# Refining an antibody Fv against a Flavobacteriaceae HPt domain-containing protein

Target, an HPt domain-containing protein from Flavobacteriaceae: METPNLKVIQQYAQGDAETEKILLDIVIEEFPEEKENYYLHLEAKDSKKTQEAVHKIKHKISILGLEKSYEIANTYEANLLENNFDLQNEFHQILENITSFIASL

Starting antibody Fv: VH: QVQLVESGPGRVKPSQTLSLTCTVSGDSSSLSGQKYNWIRQPAGKELEWIGRISSSGIKLYNPSLKSRVTISVDRSKNEFSLTLNSVTAADTAVYFCGRDNDLGRLAYWGQGTLVTVSS VL: AIQMTQSPSTLSASVGDRVTITCRASQDVYNYVAWYQQKPGKAPKLLIYDASKLQSGVPTRFSGSGSGTEFTLTISSLQPDDFASYYCQQNHFSVTFGRGTKVEIK

A model of the two together, with the target as the first chain:
Amino acid sequence: METPNLKVIQQYAQGDAETEKILLDIVIEEFPEEKENYYLHLEAKDSKKTQEAVHKIKHKISILGLEKSYEIANTYEANLLENNFDLQNEFHQILENITSFIASL
Amino acid sequence: QVQLVESGPGRVKPSQTLSLTCTVSGDSSSLSGQKYNWIRQPAGKELEWIGRISSSGIKLYNPSLKSRVTISVDRSKNEFSLTLNSVTAADTAVYFCGRDNDLGRLAYWGQGTLVTVSS
Amino acid sequence: AIQMTQSPSTLSASVGDRVTITCRASQDVYNYVAWYQQKPGKAPKLLIYDASKLQSGVPTRFSGSGSGTEFTLTISSLQPDDFASYYCQQNHFSVTFGRGTKVEIK
């Protein structure tokens, strides 16, 4: 299982601990609401709004250095534009991986 | 229709504080997920991002300016503000406010306001 | 900070020409790149977001491509209204603009 990491945040921050904390705080503050919104639209079977929710979460996936997960989210987003929910379970596993990471902080 | 309007003094003396306000109107949507930015542009030069404030109050500033910059929001007035301390002639520019509607895309800009730093 | 190197700085073209402007990021910014048009005395106008998505109300002659570190804006057939300055922008973490490309009448 691909594990969230701080390599991308650290590369951007280039040793500035304050900047690292700010970028991580953005993920901690925003991801739970984005996840909730995703499930709301998924439950409604609104593939367009579900795609938009995946798009927002994909940004957090990239920030957490999850390269393989980012490609899964890309494909899932493209599937949703075609009313196709393939990769839903894989995407949900990514969400739980990030959730566990945030909880461990 | 969302509109942003910058306001503040057009002239500031060197070493003083530049203060600007951006008023947001025509937006009935939730502020969740919205981010508010300040950008400036000296005459004939490139755009420079100053910083932004998120809907949760998290502030991110351009590293070259962060020691002098404060951005804040007053949700009751639909306003956000910029404070830039210890200005010099190099801070003369047109200042724009912008709303980030989705993941850093600046779809909504104010018209810009010129601030001249001179004695 | 992420640097955005935009080229060319000035481009002379005629109505009907195909125009290509490039932008290179100093590190991987995935597809978090936008393109803006700016006319003198005006605020920039968003054209392209997420590297290739056309903003609502923007003519289809504008297109964007690229990912990672290399990005292009293309105007397939230049119109009189398109003589302006163009800026790329990365928005992965913070915001960095390219220095701009002025498209002038030949």

Residues are numbered sequentially along each chain, without an antibody numbering scheme. All structures and binding outcomes here were computed, and none was tested experimentally.

The site was mostly helical. The starting heavy chain faced an acidic stretch including target D25, E29 and E30, and also reached H55, K56 and H59. The light chain met a hydrophobic patch formed by target V8, Y12, L23 and I63, along with the surface around H59, S62 and Y70.

## Heavy-chain L60P + light-chain N31Y + Y32R + D50E

The sequence containing these replacements was predicted to bind far more loosely than the start. Heavy-chain L60 had packed against target L23, while light-chain N31, Y32 and D50 had hydrogen-bonded to target Y70, the H59 backbone and H55, respectively. No reliable pose emerged, so the new contacts could not be read.

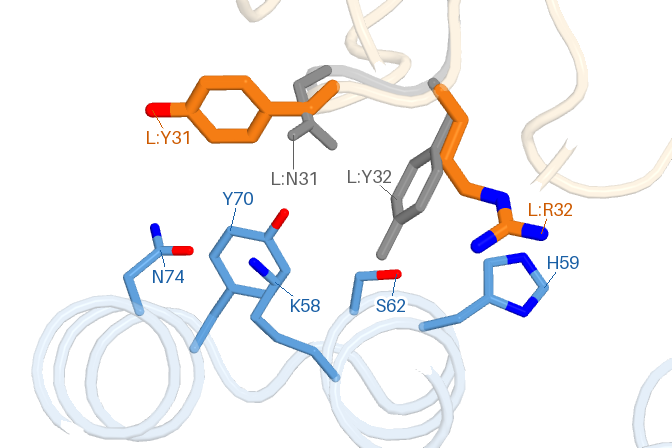
Light-chain Y32R + N31Y, laid onto the earlier pose near target K58, H59, S62 and Y70, with old side chains gray, new ones orange and target residues blue. These views use one predicted model apiece and draw its polar contacts as dashes; only those that persist from model to model count as bonds in the text.

## Heavy-chain D102N + light-chain Y32G + N91D + S94T

In the model, this combination seemed strongly unfavorable to binding. Light-chain Y32 had both packed on target H59 and bonded to its backbone, whereas glycine made no lasting contact. Heavy-chain N102 and light-chain D91 remained peripheral, and light-chain T94 kept the hydrogen bond to target Y12. Losing the ring was a plausible cause, though other contacts also disappeared, including the bond from light-chain H92 to target S62.

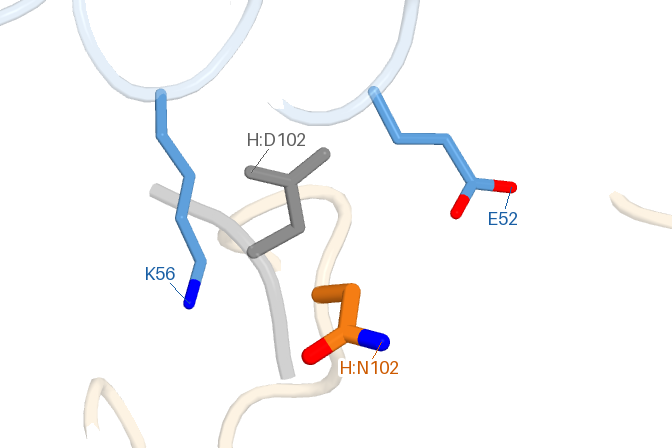
Heavy-chain D102N near target E52 and K56, with the old binder laid onto the new pose.

## Heavy-chain S54D + light-chain Y30T

This pair was expected to lower affinity sharply. Heavy-chain S54 had made no stable contact, and aspartate put a negative charge beside target E30. Light-chain Y30 had rested against target S62 and Y70, which the shorter threonine only grazed. Repulsion and lost packing may both have contributed.

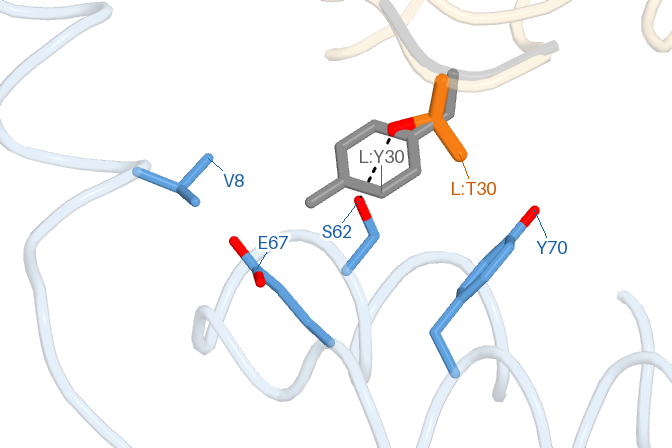
Light-chain Y30T beside target V8, S62, E67 and Y70.

## Heavy-chain L103I + light-chain N31D + Y32S + F93S

The design containing these replacements was predicted to bind much more loosely. Light-chain F93 had sat among target V8, I9, Y12, L23 and I63, a surface poorly suited to a small polar serine. Light-chain Y32 and heavy-chain L103, both partners of target H59, changed too. Without a dependable pose, any explanation remained tentative.

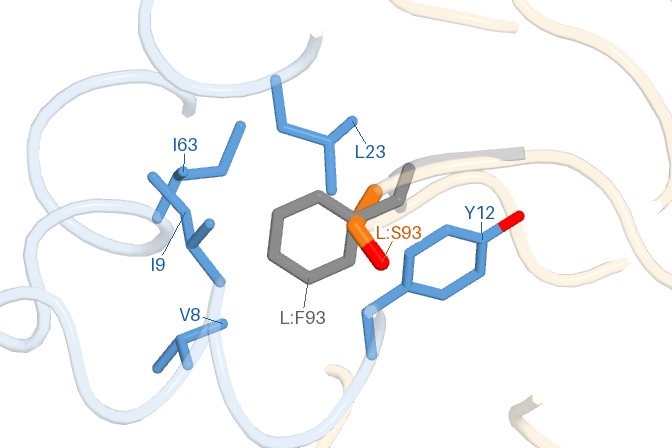
Light-chain F93S among target V8, I9, Y12, L23 and I63.

## Heavy-chain S32R + light-chain Y32W

Placed in the best design so far, still the start, this pair seemed inconsequential for predicted binding and was not kept. Light-chain W32 lost the backbone bond to target H59 but packed across H55, K58, H59 and Y70 and hydrogen-bonded to S62 and Y70. Heavy-chain R32 lost serine's bond to target E33, and like charges drew together elsewhere. Gains and losses may have cancelled.

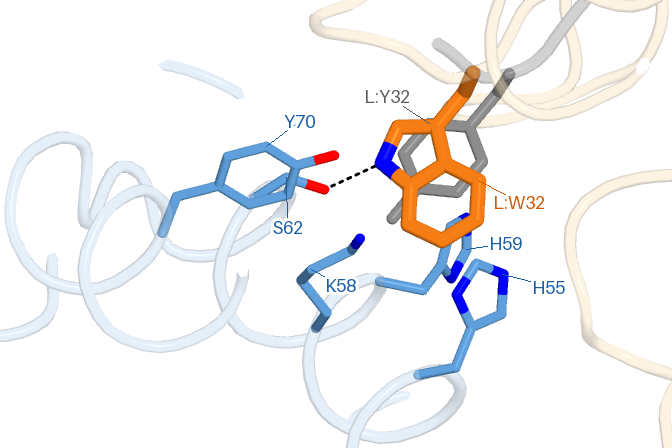
Light-chain Y32W with target H55, K58, H59, S62 and Y70.

## Heavy-chain S32H + light-chain Y30V

These replacements were expected to lower affinity. Heavy-chain H32 preserved the bond to target E33 and added packing. Light-chain V30 still lay against target Y70 but no longer against S62, and light-chain Q27 lost its packing on target Q11. As with threonine, a short side chain seemed to cover less of the surface that tyrosine had occupied.

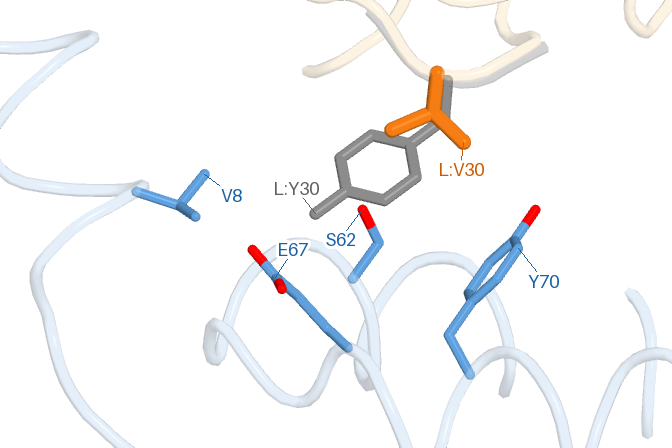
Light-chain Y30V near target V8, S62, E67 and Y70.

## Heavy-chain S32N + light-chain Y32S

The sequence containing this pair bound more loosely in the prediction. Heavy-chain N32 lost the bond to target E33, and light-chain S32 only brushed target H59. Light-chain D50 gained a salt bridge to target K58 but also approached the like-charged E77. The new contacts apparently did not repay the losses.

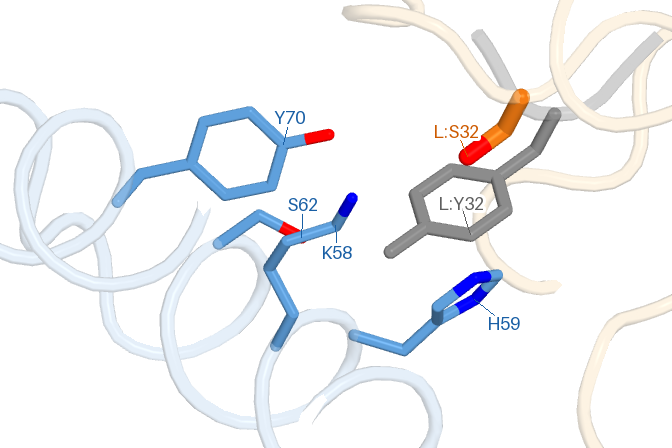
Light-chain Y32S with target K58, H59, S62 and Y70.

## Light-chain Y32N + D50H

This combination seemed highly unfavorable to modelled binding. Light-chain H50 retained the hydrogen bond to target H55 and packed against it. Light-chain N32, however, scarcely reached target H59, and light-chain H92 lost its bond to target S62. A small polar residue again appeared to be a poor substitute for the ring.

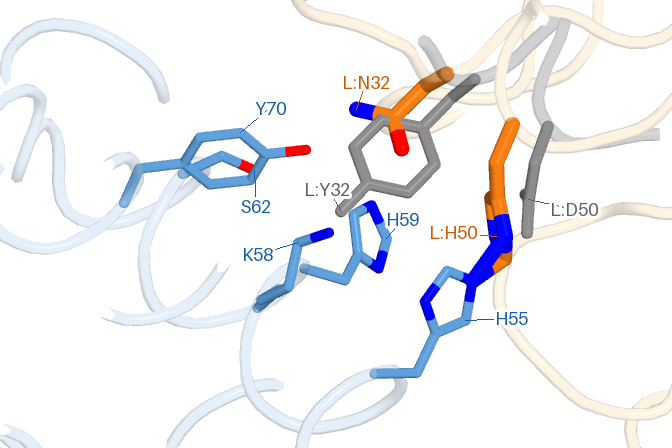
Light-chain Y32N + D50H near target H55, K58, H59, S62 and Y70.

## Heavy-chain S54N + K59T

This pair was expected to raise affinity, and it was carried forward as the best design so far. Heavy-chain N54 hydrogen-bonded to target E30, which serine had not engaged. An amide can donate a hydrogen bond to a carboxylate without the repulsion that aspartate brings. Heavy-chain position 59 only skimmed target I22 before and after, while light-chain packing shifted toward target I26 and I63. The new bond was a likely contributor, although neither replacement was tested alone.

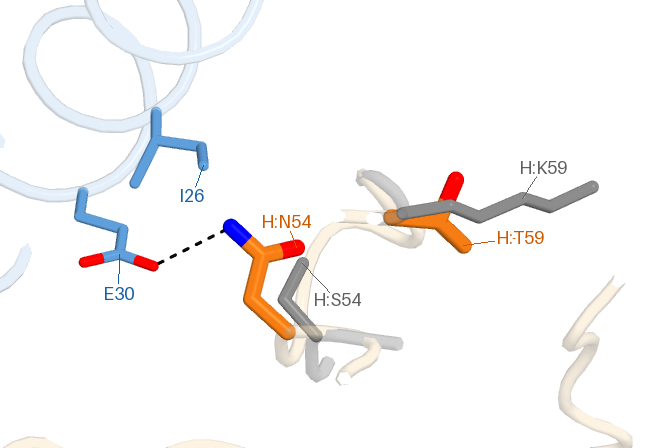
Heavy-chain S54N + K59T with target I26 and E30.

## Heavy-chain S55Y + L103R

The design containing this pair was predicted to bind more loosely than the best design so far. Heavy-chain position 55 made no consistent contact with either residue. Heavy-chain R103 gave up leucine's packing on target H55 and brought a positive charge toward target K56. Heavy-chain N54 also switched its bond from target E30 to E29.

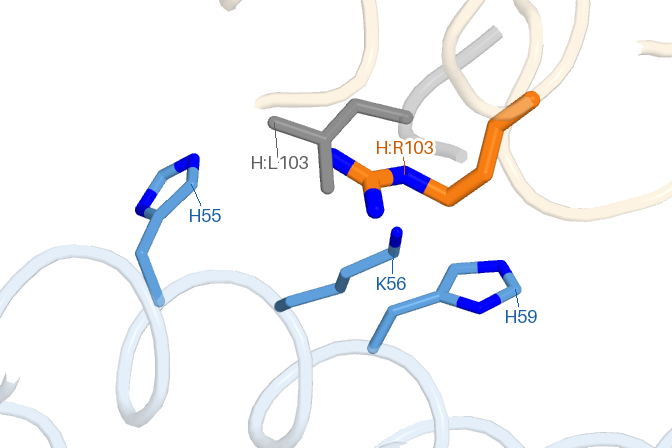
Heavy-chain L103R beside target H55, K56 and H59.

## Light-chain N91H + H92F + F93L + S94A

Added to the best design so far, these replacements seemed favorable to predicted binding, and all were carried forward. Light-chain F92 lost histidine's hydrogen bond to target S62 but packed against V8, H59, S62 and I63, keeping the backbone bond to H59. Light-chain L93 still covered target Y12, L23 and I63, though no longer I26, and positions 91 and 94 stayed marginal. The two nonpolar side chains may have fitted this largely hydrophobic patch better together, but the gain belonged to the whole set.

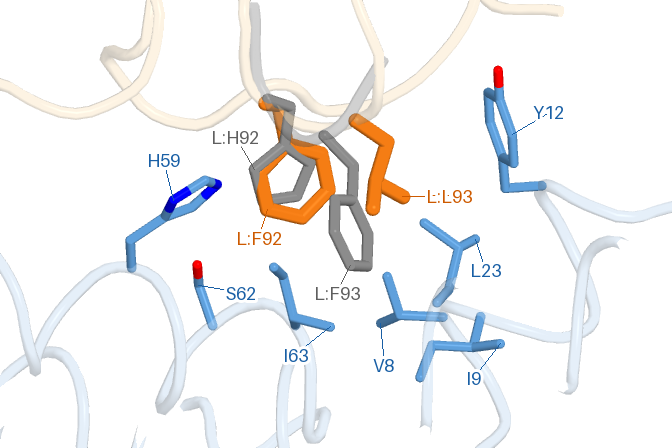
Light-chain F93L + H92F among target V8, I9, Y12, L23, H59, S62 and I63.

## Light-chain Q27L + F92Y

This pair was expected to leave affinity about intact and was not adopted. Light-chain Y92 reproduced phenylalanine's contacts and added a hydrogen bond to the backbone of target S62. Light-chain position 27 remained at the rim near target Q11. The extra bond brought no evident benefit, perhaps because a hydroxyl must give up water to form it.

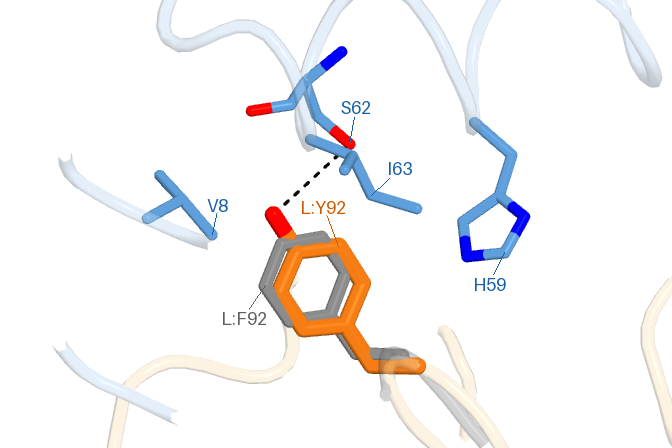
Light-chain F92Y with target V8, H59, S62 and I63.

## Heavy-chain K35N + N54T + I58V + T59N

The sequence containing these replacements was predicted to bind more loosely. Target E30 lost both its salt bridge with heavy-chain K35 and its hydrogen bond with N54. Heavy-chain V58 packed only on target I26, whereas isoleucine had also reached D25 and E29. Shorter side chains appeared to loosen the hold on the acidic stretch.

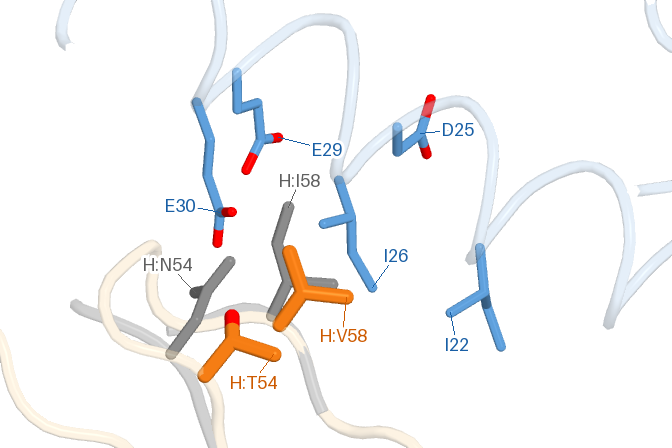
Heavy-chain I58V + N54T near target I22, D25, I26, E29 and E30.

## Heavy-chain K35R + L103R

In the model, this pair seemed unfavorable to binding. Heavy-chain R35 kept the positive charge yet lost the salt bridge to target E30, suggesting that geometry mattered as well. Heavy-chain R103 packed on target H55 but lost leucine's contact with H59.

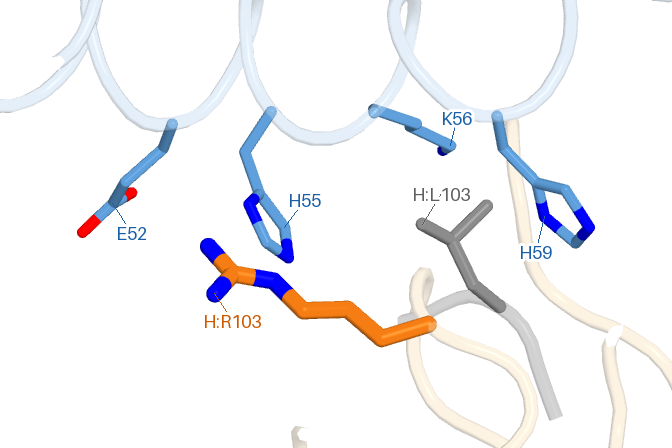
Heavy-chain L103R with target E52, H55, K56 and H59.

## Heavy-chain G33A + K35L + S56N + light-chain N31M

These replacements were expected to lower affinity. Heavy-chain N56 gained a hydrogen bond to target E29, but the uncharged L35 could not sustain the salt bridge to E30. Heavy-chain A33 and light-chain M31 made no lasting contacts. The lost bridge may have outweighed the new bond.

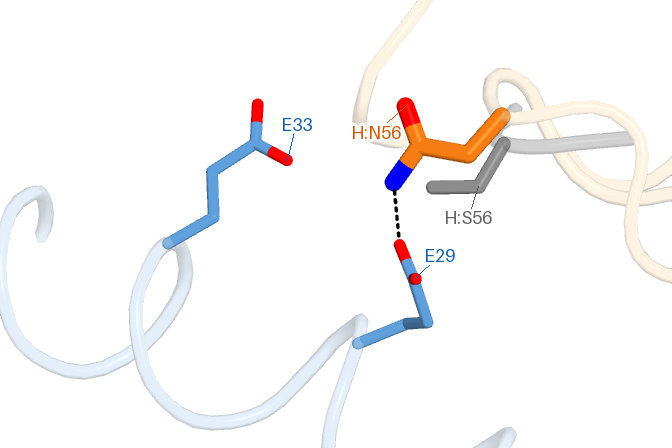
Heavy-chain S56N near target E29 and E33.

## Heavy-chain N54I + light-chain Q27E + Y32L + D50Y

The design containing these replacements was predicted to bind far more loosely. Heavy-chain I54 packed on target E29, light-chain L32 on target H59 and light-chain Y50 on target H55. Each had lost a hydrogen bond, to E30, the H59 backbone and H55, respectively, while light-chain E27 stayed peripheral. Packing alone apparently could not replace those polar interactions.

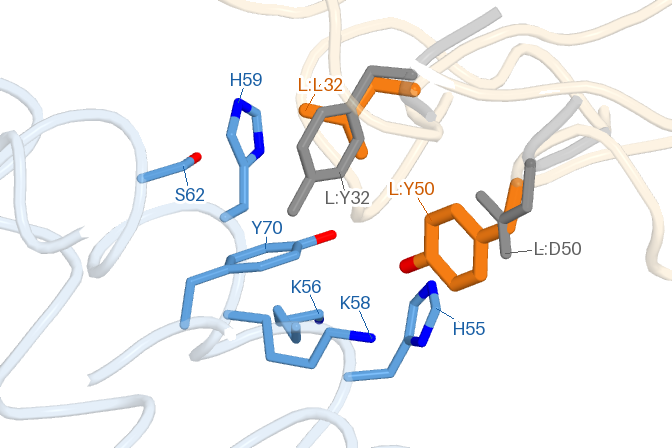
Light-chain Y32L + D50Y near target H55, K56, K58, H59, S62 and Y70.

## The final design

The best design combined heavy-chain S54N + K59T with light-chain N91H + H92F + F93L + S94A. It was predicted to bind far better than the start, with a confidently modelled interface.

Final sequence: VH: QVQLVESGPGRVKPSQTLSLTCTVSGDSSSLSGQKYNWIRQPAGKELEWIGRINSSGITLYNPSLKSRVTISVDRSKNEFSLTLNSVTAADTAVYFCGRDNDLGRLAYWGQGTLVTVSS VL: AIQMTQSPSTLSASVGDRVTITCRASQDVYNYVAWYQQKPGKAPKLLIYDASKLQSGVPTRFSGSGSGTEFTLTISSLQPDDFASYYCQQHFLAVTFGRGTKVEIK

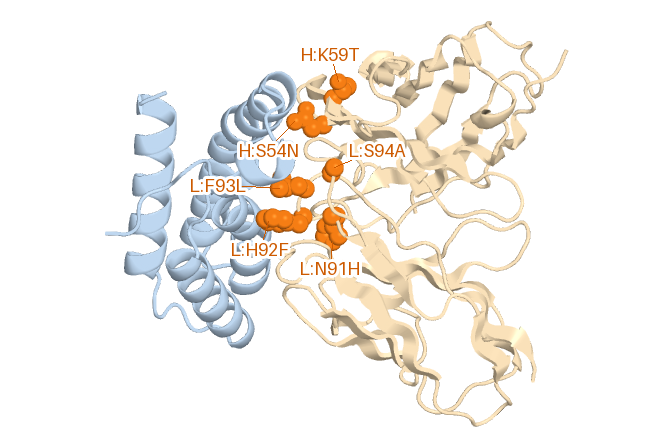
The final complex, with the target pale blue, the binder pale orange and side chains that differ from the start shown as orange spheres.

## What this target wants from a binder

Because replacements came in groups, preferences at single positions are inferences. On the light chain, the predictions favored an aromatic residue at 92 and a sizeable hydrophobic one at 93, together covering target V8, Y12, L23, H59 and I63. They also favored tyrosine at 30, against target S62 and Y70, and a large ring capable of hydrogen bonding at 32, against H59. Light-chain D50 supplied a bond to target H55.

On the heavy chain, the predictions favored K35 and a neutral donor, N54, both directed at target E30, with I58 along the same helix and L103 against target H55 and H59. Heavy-chain L60 on target L23 and the K66 salt bridges to target D16 and E18 persisted from start to finish.

The changes to avoid, judging by the weaker predictions, were shrinking light-chain 30 or 32, placing an acid beside target E30, replacing heavy-chain K35, putting arginine at heavy-chain 103, and trading several hydrogen bonds for packing alone.